# Editing a nanobody against a halobacterial monooxygenase

The target is a monooxygenase from Halobacteria, possibly one domain of it: MTKVGPVLRNNEETKAIVEGIKKDTDGEVEVIDRRAYIRVESEDHCVITQDTLDELLGVGAVEVPGGIEEKLSSFKGYIKPQSDKVEFVSDVADTKID

The binder starts as this nanobody, numbered sequentially rather than by an antibody scheme: QVQLQESGGGLVQPGGSLRLSCAASGDVSRINLRGWYRQSPGKQRELVATISGDGLAGHVYSVKGRFTISRENAKNAWYLQMNSLKPEDTGVYYCHAGFFSGSSSWGQGTQVTVSS

The two are predicted to dock like this:
Amino acid sequence: MTKVGPVLRNNEETKAIVEGIKKDTDGEVEVIDRRAYIRVESEDHCVITQDTLDELLGVGAVEVPGGIEEKLSSFKGYIKPQSDKVEFVSDVADTKID
Amino acid sequence: QVQLQESGGGLVQPGGSLRLSCAASGDVSRINLRGWYRQSPGKQRELVATISGDGLAGHVYSVKGRFTISRENAKNAWYLQMNSLKPEDTGVYYCHAGFFSGSSSWGQGTQVTVSS
């Protein structure tokens, strides 16, 4: 089991993104507030969808792919940007791919 | 205020290797995140790899096991070691600096072509 997920600057927009990750990810999502940054960690997989970004921030505010990537300070694992979501995954090959 | 210069691109056969270098100059203390993006013909520019100030590296899944980002703090440089290259890795590779302000600086790009 390997922790995966983004590290984002700590602001109102990224707080909404973190809430979206919690909504869209199956399983436990740990949120670690490091004052200037928010670290998000989940076992093997976490995800944020375009639909959830639109719901929380408004249509056009953060677009996938691309919009999440430009807000990263770092991340654990591998990133899978897709047309309708962004996933963070471990070495385990059991994650779904759209 | 920050200038980025890529080098190391070229033409290589499938299975080959290249090492890209990015040299940063100017007000380099502003740099929060160092990375590489690429743009293939007909596609949007995509993230390939990033490395944080404390050395945490991340990669896009499609290059897993083949590409490795690294940095050399003393030279204000970071690198992309590309092994086991495939035709689908063909594109223009850009070094990228993300600043603490949220803005970015980009290199001019270096062409990588993987072809027989």
């Amino acid at each position: 089991m390997t922790k995966v997920g983004p590290v984002l600057r700590n602001n109102e927009e990224t707080k909404a993104i973190v809430e979206g990750i919690k909504k869209d990810t199956d399983g436990e999502v740990e949120v670690i507030d490091r004052r200037a940054y928010i670290r998000v960690e989940s076992e093997d997989h976490c995800v944020i969808t375009q639909d959830t970004l639109d719901e929380l921030l408004g249509v056009g505010a953060v677009e996938v792919p691309g919009g999440i990537e430009e807000k990263l300070s770092s991340f654990k694992g591998y990133i899978k940007p897709q047309s309708d979501k962004v996933e963070f995954v471990s070495d385990v090959a059991d994650t779904k791919i759209d | 205020q920050v200038q980025l210069q890529e080098s190391g691109g070229g033409l290589v056969q499938p299975g080959g290797s290249l090492r890209l270098s990015c040299a940063a100059s100017g007000d380099v203390s502003r740099i929060n995140l160092r990375g590489w993006y690429r743009q293939s013909p007909g596609k949007q520019r995509e993230l390939v790899a990033t490395i944080s100030g404390d050395g945490l590296a991340g990669h896009v899944y499609s290059v897993k096991g083949r590409f490795t980002i690294s940095r050399e703090n003393a030279k204000n440089a970071w690198y992309l070691q590309m092994n086991s290259l495939k035709p689908e890795d063909t594109g223009v590779y850009y070094c990228h600096a993300g600043f603490f302000s949220g803005s970015s600086s980009w290199g001019q790009g270096t062409q990588v072509t993987v072809s027989s």

Every structure, gain, loss and neutral effect described here is a computational estimate, not a measurement.

1. What does G58Y do in the binder's CDR2, where Gly58 only grazes target Phe75 and Gly77? It brings a large predicted loss, so the starting design remains the parent, the best design so far. No reliable binding pose emerges, perhaps because a tyrosine ring cannot fit where glycine sits.

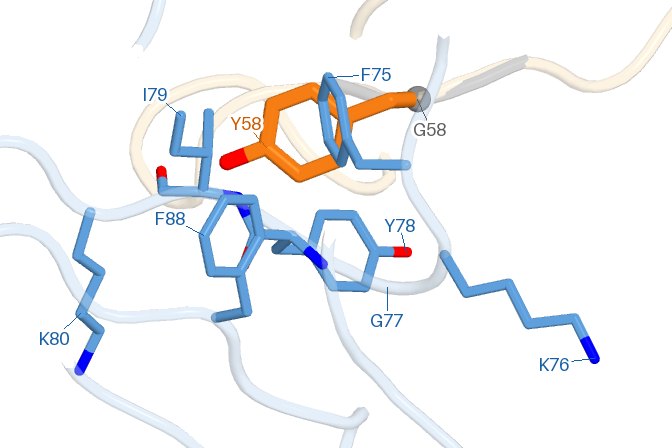
G58Y overlaid on the parent's pose near target Phe75, Gly77 and Ile79, with the old residue gray, the new orange and the target's blue. In every panel, a dashed line is a polar contact in that particular model; the text follows the consensus of the predictions, so the two can differ.

2. How does G58Y fare alongside N32F and S52P? Binder Asn32 in CDR1 hydrogen-bonds to target Tyr37 and Ser73, while Ser52 in CDR2 brushes target Ser73 and Ser74. Predicted affinity is far lower than the parent's, and the binder cannot be placed with confidence. G58Y alone could account for this, so the other edits cannot be judged.

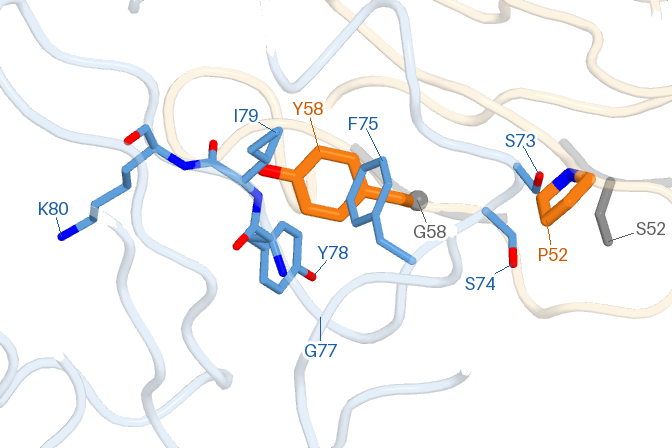
G58Y and S52P on the parent's pose, beside target Ser73, Ser74, Phe75 and Gly77.

3. What if G58H comes with F100I and S101R in CDR3, where Phe100 makes a backbone hydrogen bond to target Arg9 and Ser101 lightly touches it? The set is computed to be strongly unfavorable. No dependable pose shows why, though crowding at binder position 58 and repulsion between binder Arg101 and target Arg9 are both plausible.

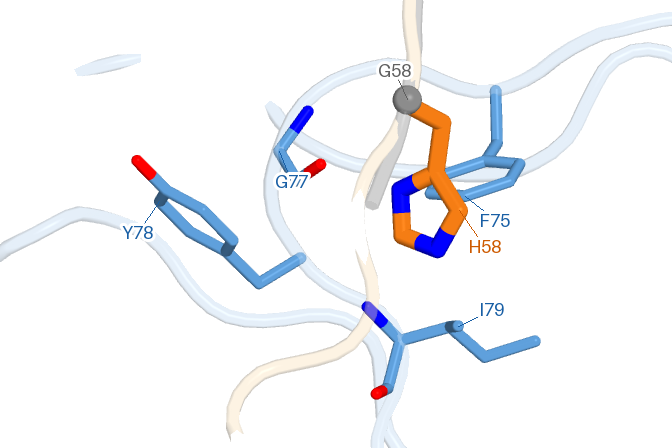
G58H on the parent's pose, near target Phe75, Gly77, Tyr78 and Ile79.

4. How does G58N alone compare, with a modest polar side chain replacing the glycine beside target Phe75 and Gly77? The predicted loss is again large, and the binding geometry is uncertain. The difficulty evidently extends beyond aromatic rings.

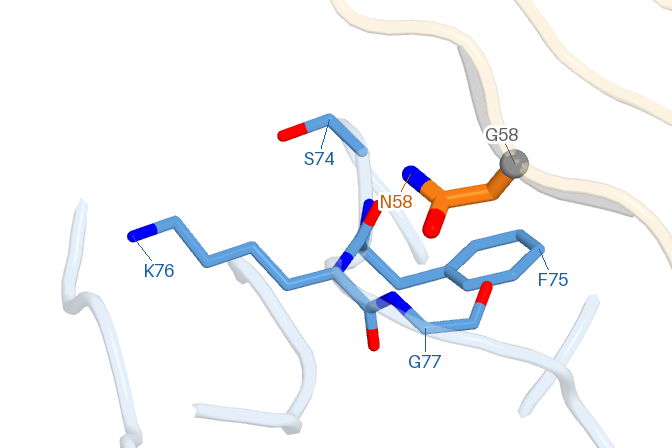
G58N on the parent's pose, next to target Ser74 through Gly77.

5. What follows from N32H, F99L and S101D together? Binder Asn32 hydrogen-bonds to target Tyr37 and Ser73, binder Phe99 has no stable contact, and binder Ser101 skims target Arg9. The result is a predicted gain, and all three edits enter the parent. His32 rests against target Ser73, while Leu99 and Asp101 just reach target Arg9. The aspartate may complement that positive charge, but no salt bridge appears and no single edit can be credited.

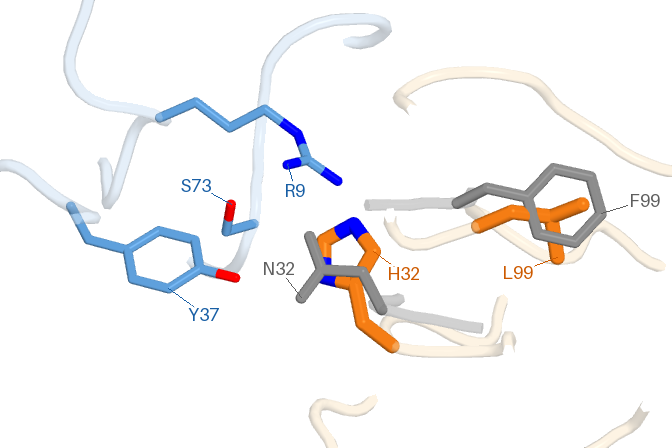
N32H and F99L with target Arg9, Tyr37 and Ser73.

6. Does G53T matter, at a CDR2 glycine with no lasting target contact? Predicted affinity is essentially unchanged, and the parent keeps Gly53. Threonine makes no lasting contact either, which probably explains the indifference.

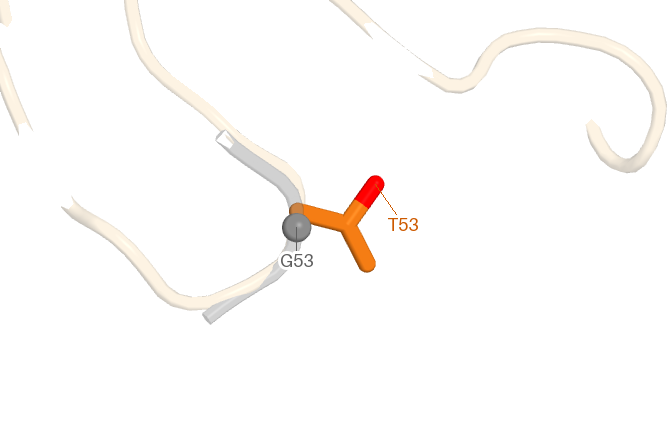
G53T, with no target residue near enough to draw.

7. What about G98K, at a CDR3 glycine that also lacks a steady contact? Predicted affinity is higher, and Lys98 joins the parent. It hydrogen-bonds to the backbone of target Glu70. Its length likely bridges a gap that glycine cannot, and its positive charge may suit the acidic neighborhood of target Glu69 and Glu70.

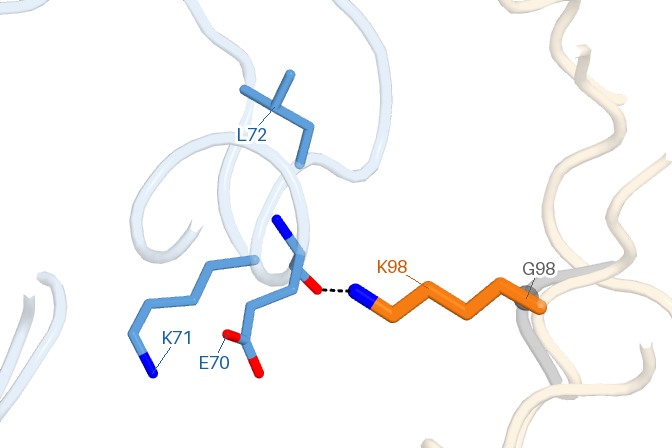
G98K beside target Glu70, Lys71 and Leu72.

8. How do L56F, H59R and K98N perform together? Binder Leu56 lies against target Lys76, binder His59 packs against target Tyr78 and pairs backbones with target Ile79, and binder Lys98 bonds to target Glu70. They produce a large predicted loss, with no trustworthy pose. Several contacts are put at risk at once, so the cause cannot be assigned.

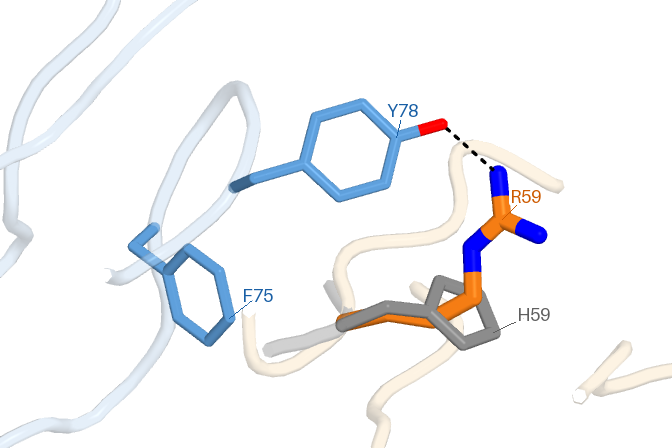
H59R with target Phe75 and Tyr78.

9. What happens with H32Q, T50M and K98N? In this parent, His32 contacts target Tyr37 and Ser73 and hydrogen-bonds to the latter, Thr50 sits against target Phe75, and Lys98 bonds to target Glu70. The combination is computed to be highly unfavorable. Gln32 hydrogen-bonds to target Arg9 and Tyr37 and Met50 meets target Leu72 and Phe75, but Asn98 scarcely reaches target Glu70. Losing the lysine's bond may outweigh the new contacts, although this round does not isolate it.

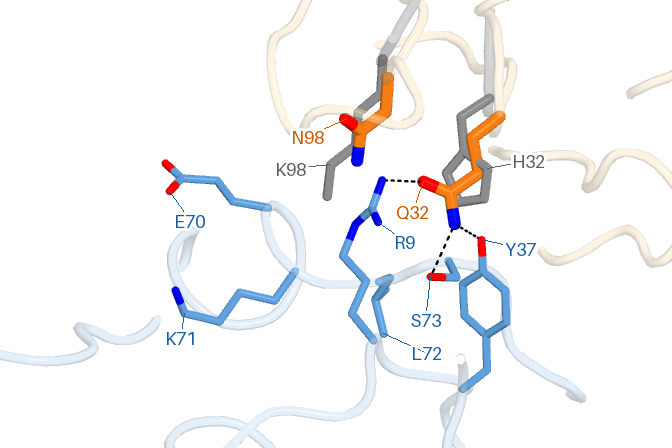
H32Q and K98N among target Arg9, Tyr37, Glu70 and Ser73.

10. What is the effect of G58R, which puts a long, positive side chain where glycine grazes target Phe75 and Gly77? Predicted affinity is much lower, and no convincing complex forms. Flexibility apparently does not make up for added bulk here.

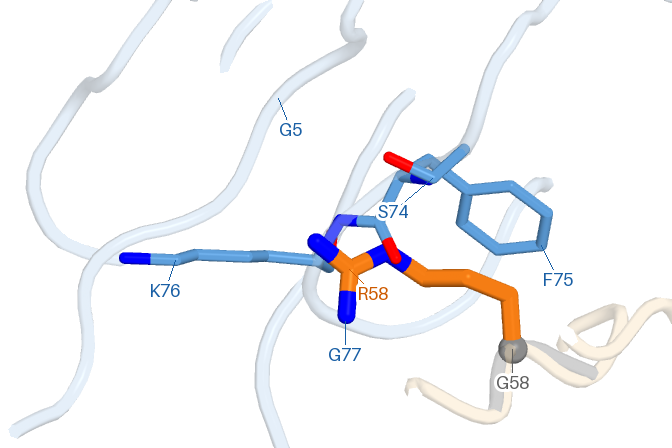
G58R on the parent's pose, near target Gly5 and Ser74 through Gly77.

11. How does the design respond to K98P, replacing the lysine bonded to the backbone of target Glu70? A large predicted loss follows. Pro98 has no persistent target contact, although binder Leu47 now leans on target Phe75. Proline cannot donate the hydrogen bond, and its rigid ring may also distort CDR3.

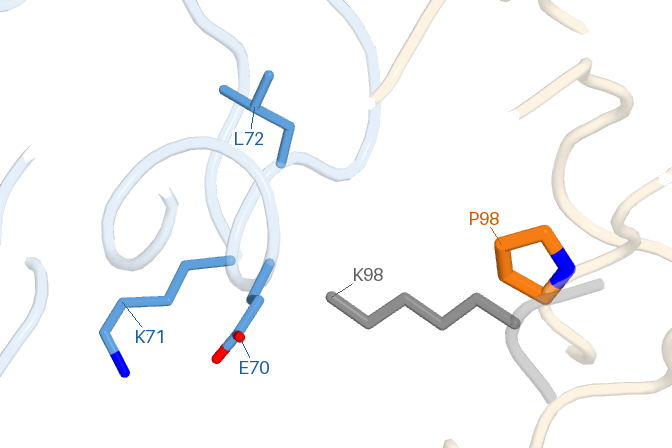
K98P beside target Glu70, Lys71 and Leu72.

12. What comes of L33N, S52A and L56A? Binder Leu33 packs against target Ser73, binder Ser52 brushes target Ser73 and Ser74, and binder Leu56 rests on target Lys76. Together they lower predicted affinity sharply. Asn33 contacts both target serines and bonds to the backbone of Ser73, but Ala52 only grazes target Ser74, Ala56 loses contact, and binder His32 gives up its hydrogen bond to target Ser73. The new polar contact probably cannot repay that bond and the leucines' nonpolar packing.

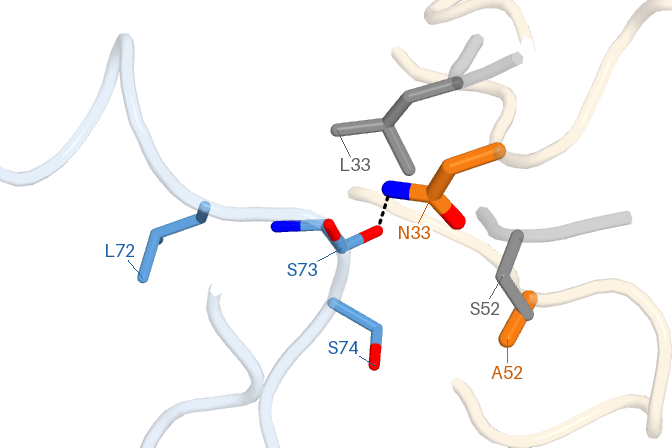
L33N and S52A with target Leu72, Ser73 and Ser74.

13. Where do H32D, L56Y and G58H lead, given that His32 engages target Tyr37 and Ser73, Leu56 meets target Lys76, and Gly58 skims target Phe75 and Gly77? They are computed to be very unfavorable, leaving the pose unresolved. Earlier rounds make binder position 58 the leading suspect, though the other edits may contribute.

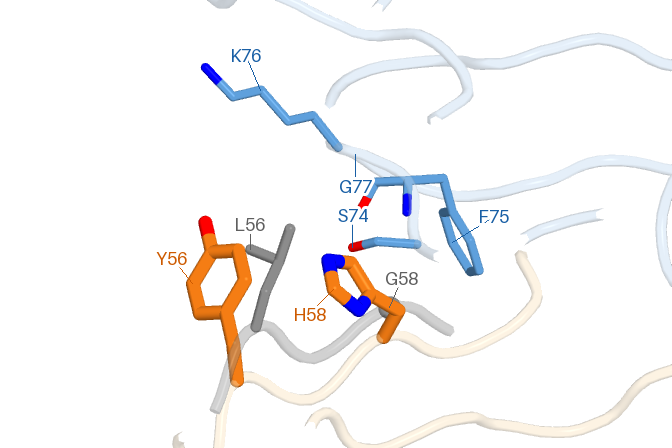
G58H and L56Y along target Ser74 through Gly77.

14. What does G58K do, placing a lysine at the glycine next to target Phe75 and Gly77? It gives a large predicted loss and no credible pose. The same substitution helps at binder position 98, so the available space likely matters more than the charge.

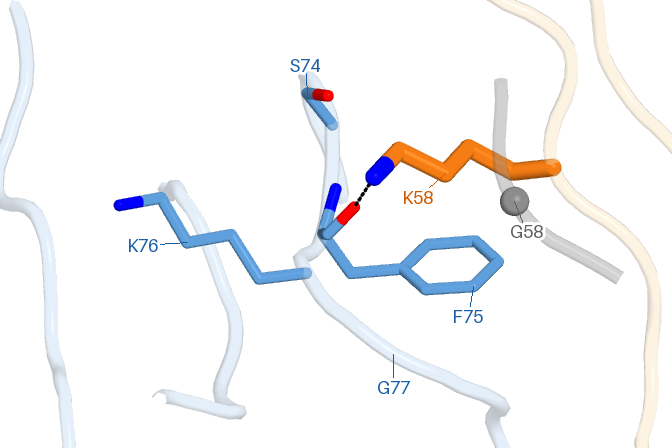
G58K near target Ser74, Phe75, Lys76 and Gly77.

15. How does the hydrophobic edit G58I fare at that same light contact with target Phe75 and Gly77? Predicted affinity is far lower, and the binder's placement is again uncertain. Aromatic, polar, positive and aliphatic replacements all behave alike, suggesting either too little room or a backbone shape that needs glycine.

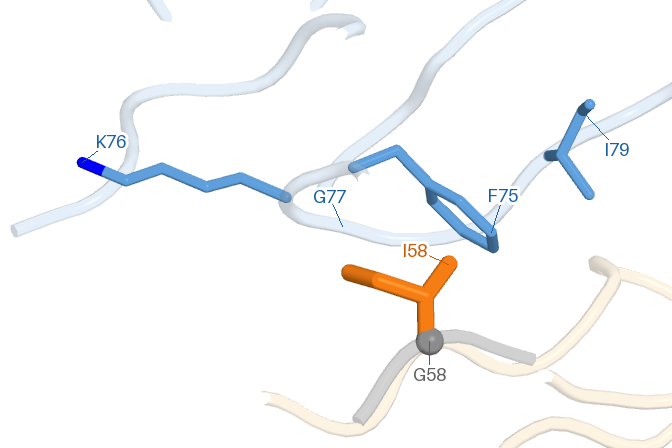
G58I on the parent's pose, near target Phe75, Lys76, Gly77 and Ile79.

16. What about A57F next door in CDR2, where alanine makes only slight contact with target Phe75? This is a predicted loss, though a less severe one. Phe57 merely brushes target Phe75, Lys76 and Gly77. Binder Leu33 gains packing with target Ser74, but hydrogen bonds vanish between binder His32 and target Ser73 and between binder Tyr61 and target Asp94. The ring may nudge the whole interface out of alignment.

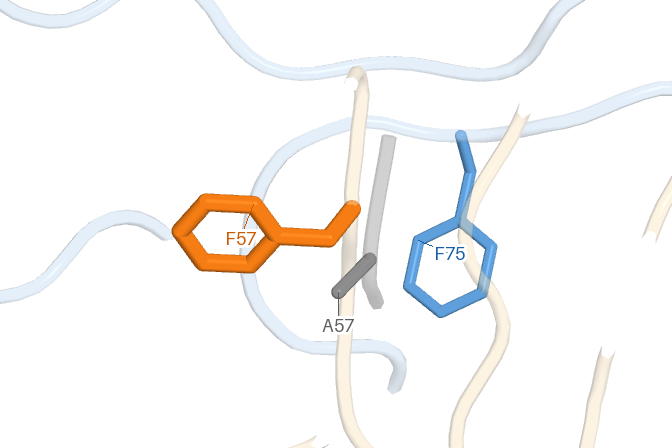
A57F beside target Phe75.

17. What changes with H32Y, at the histidine that touches target Tyr37 and hydrogen-bonds to target Ser73? Predicted affinity stays about level, so the parent retains His32. Tyr32 keeps only the packing against target Ser73, while binder Lys98 gains a hydrogen bond to the backbone of target Glu69. These changes may roughly cancel.

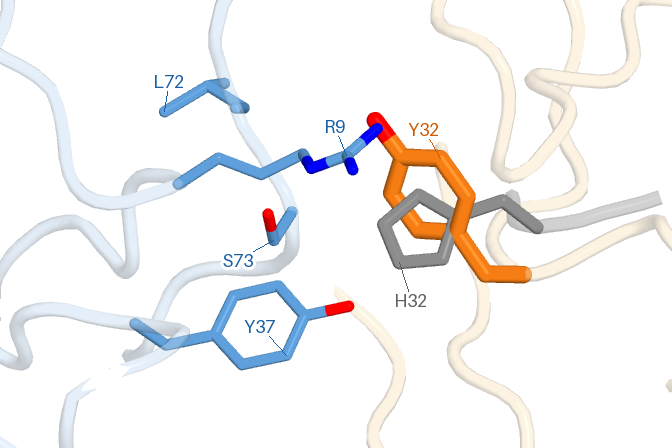
H32Y with target Arg9, Tyr37, Leu72 and Ser73.

18. What results from L33H, S52N and G58A, where Leu33 rests on target Ser73, Ser52 brushes target Ser73 and Ser74, and Gly58 grazes target Phe75 and Gly77? The predicted loss is large, with no reliable pose. Even a methyl group may be too much at binder position 58, but the accompanying edits leave that unproven.

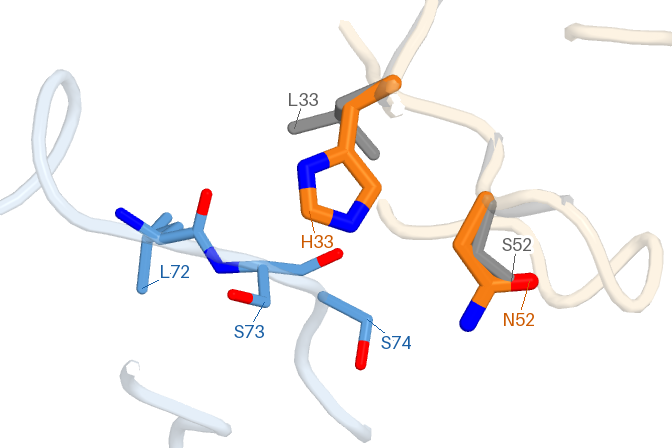
L33H and S52N on the parent's pose, beside target Leu72, Ser73 and Ser74.

The best design is the parent from round 7, which carries N32H, G98K, F99L and S101D and has far higher predicted affinity than the start: QVQLQESGGGLVQPGGSLRLSCAASGDVSRIHLRGWYRQSPGKQRELVATISGDGLAGHVYSVKGRFTISRENAKNAWYLQMNSLKPEDTGVYYCHAKLFDGSSSWGQGTQVTVSS

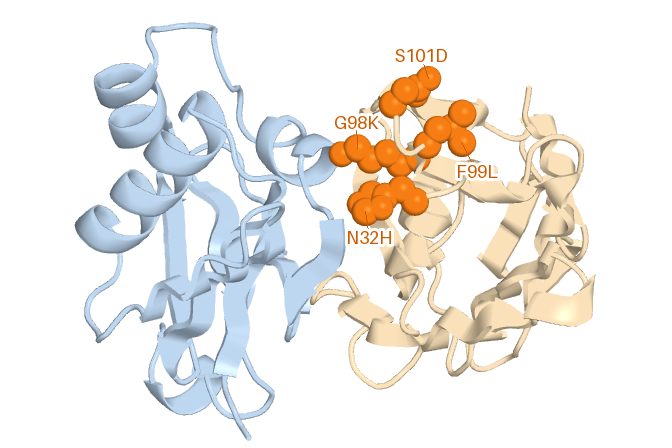
The final complex, with the target pale blue, the binder pale orange and the side chains changed from the start as orange spheres.

The predictions favor a binder that lies closely along the target's strands from Ser73 to Lys80. Binder His59 and Tyr61 pair their backbones with target Ile79 and pack against target Tyr78. Tyr61 also reaches target Lys80, Val89 and Asp94. Around them, binder Leu47, Thr50, Leu56, Val60 and Lys64 meet target Glu69, Phe75, Lys76, Ile79 and Asp91, respectively. None of these binder residues is edited alone, so the case for keeping their side chains rests mainly on the modelled contacts.

The clearest preferences in the binder are glycine at 58 and lysine at 98, a long hydrogen-bond donor that reaches the backbone of target Glu70. Position 32 accepts a histidine or tyrosine ring against target Ser73, while Leu99 and Asp101 are supported only as a set with His32. The predictions argue against side chains at 58, a bulky ring at 57, proline at 98 and, less certainly, giving up the leucines at 33 and 56. They favor adding contacts in ways that leave the existing fit intact.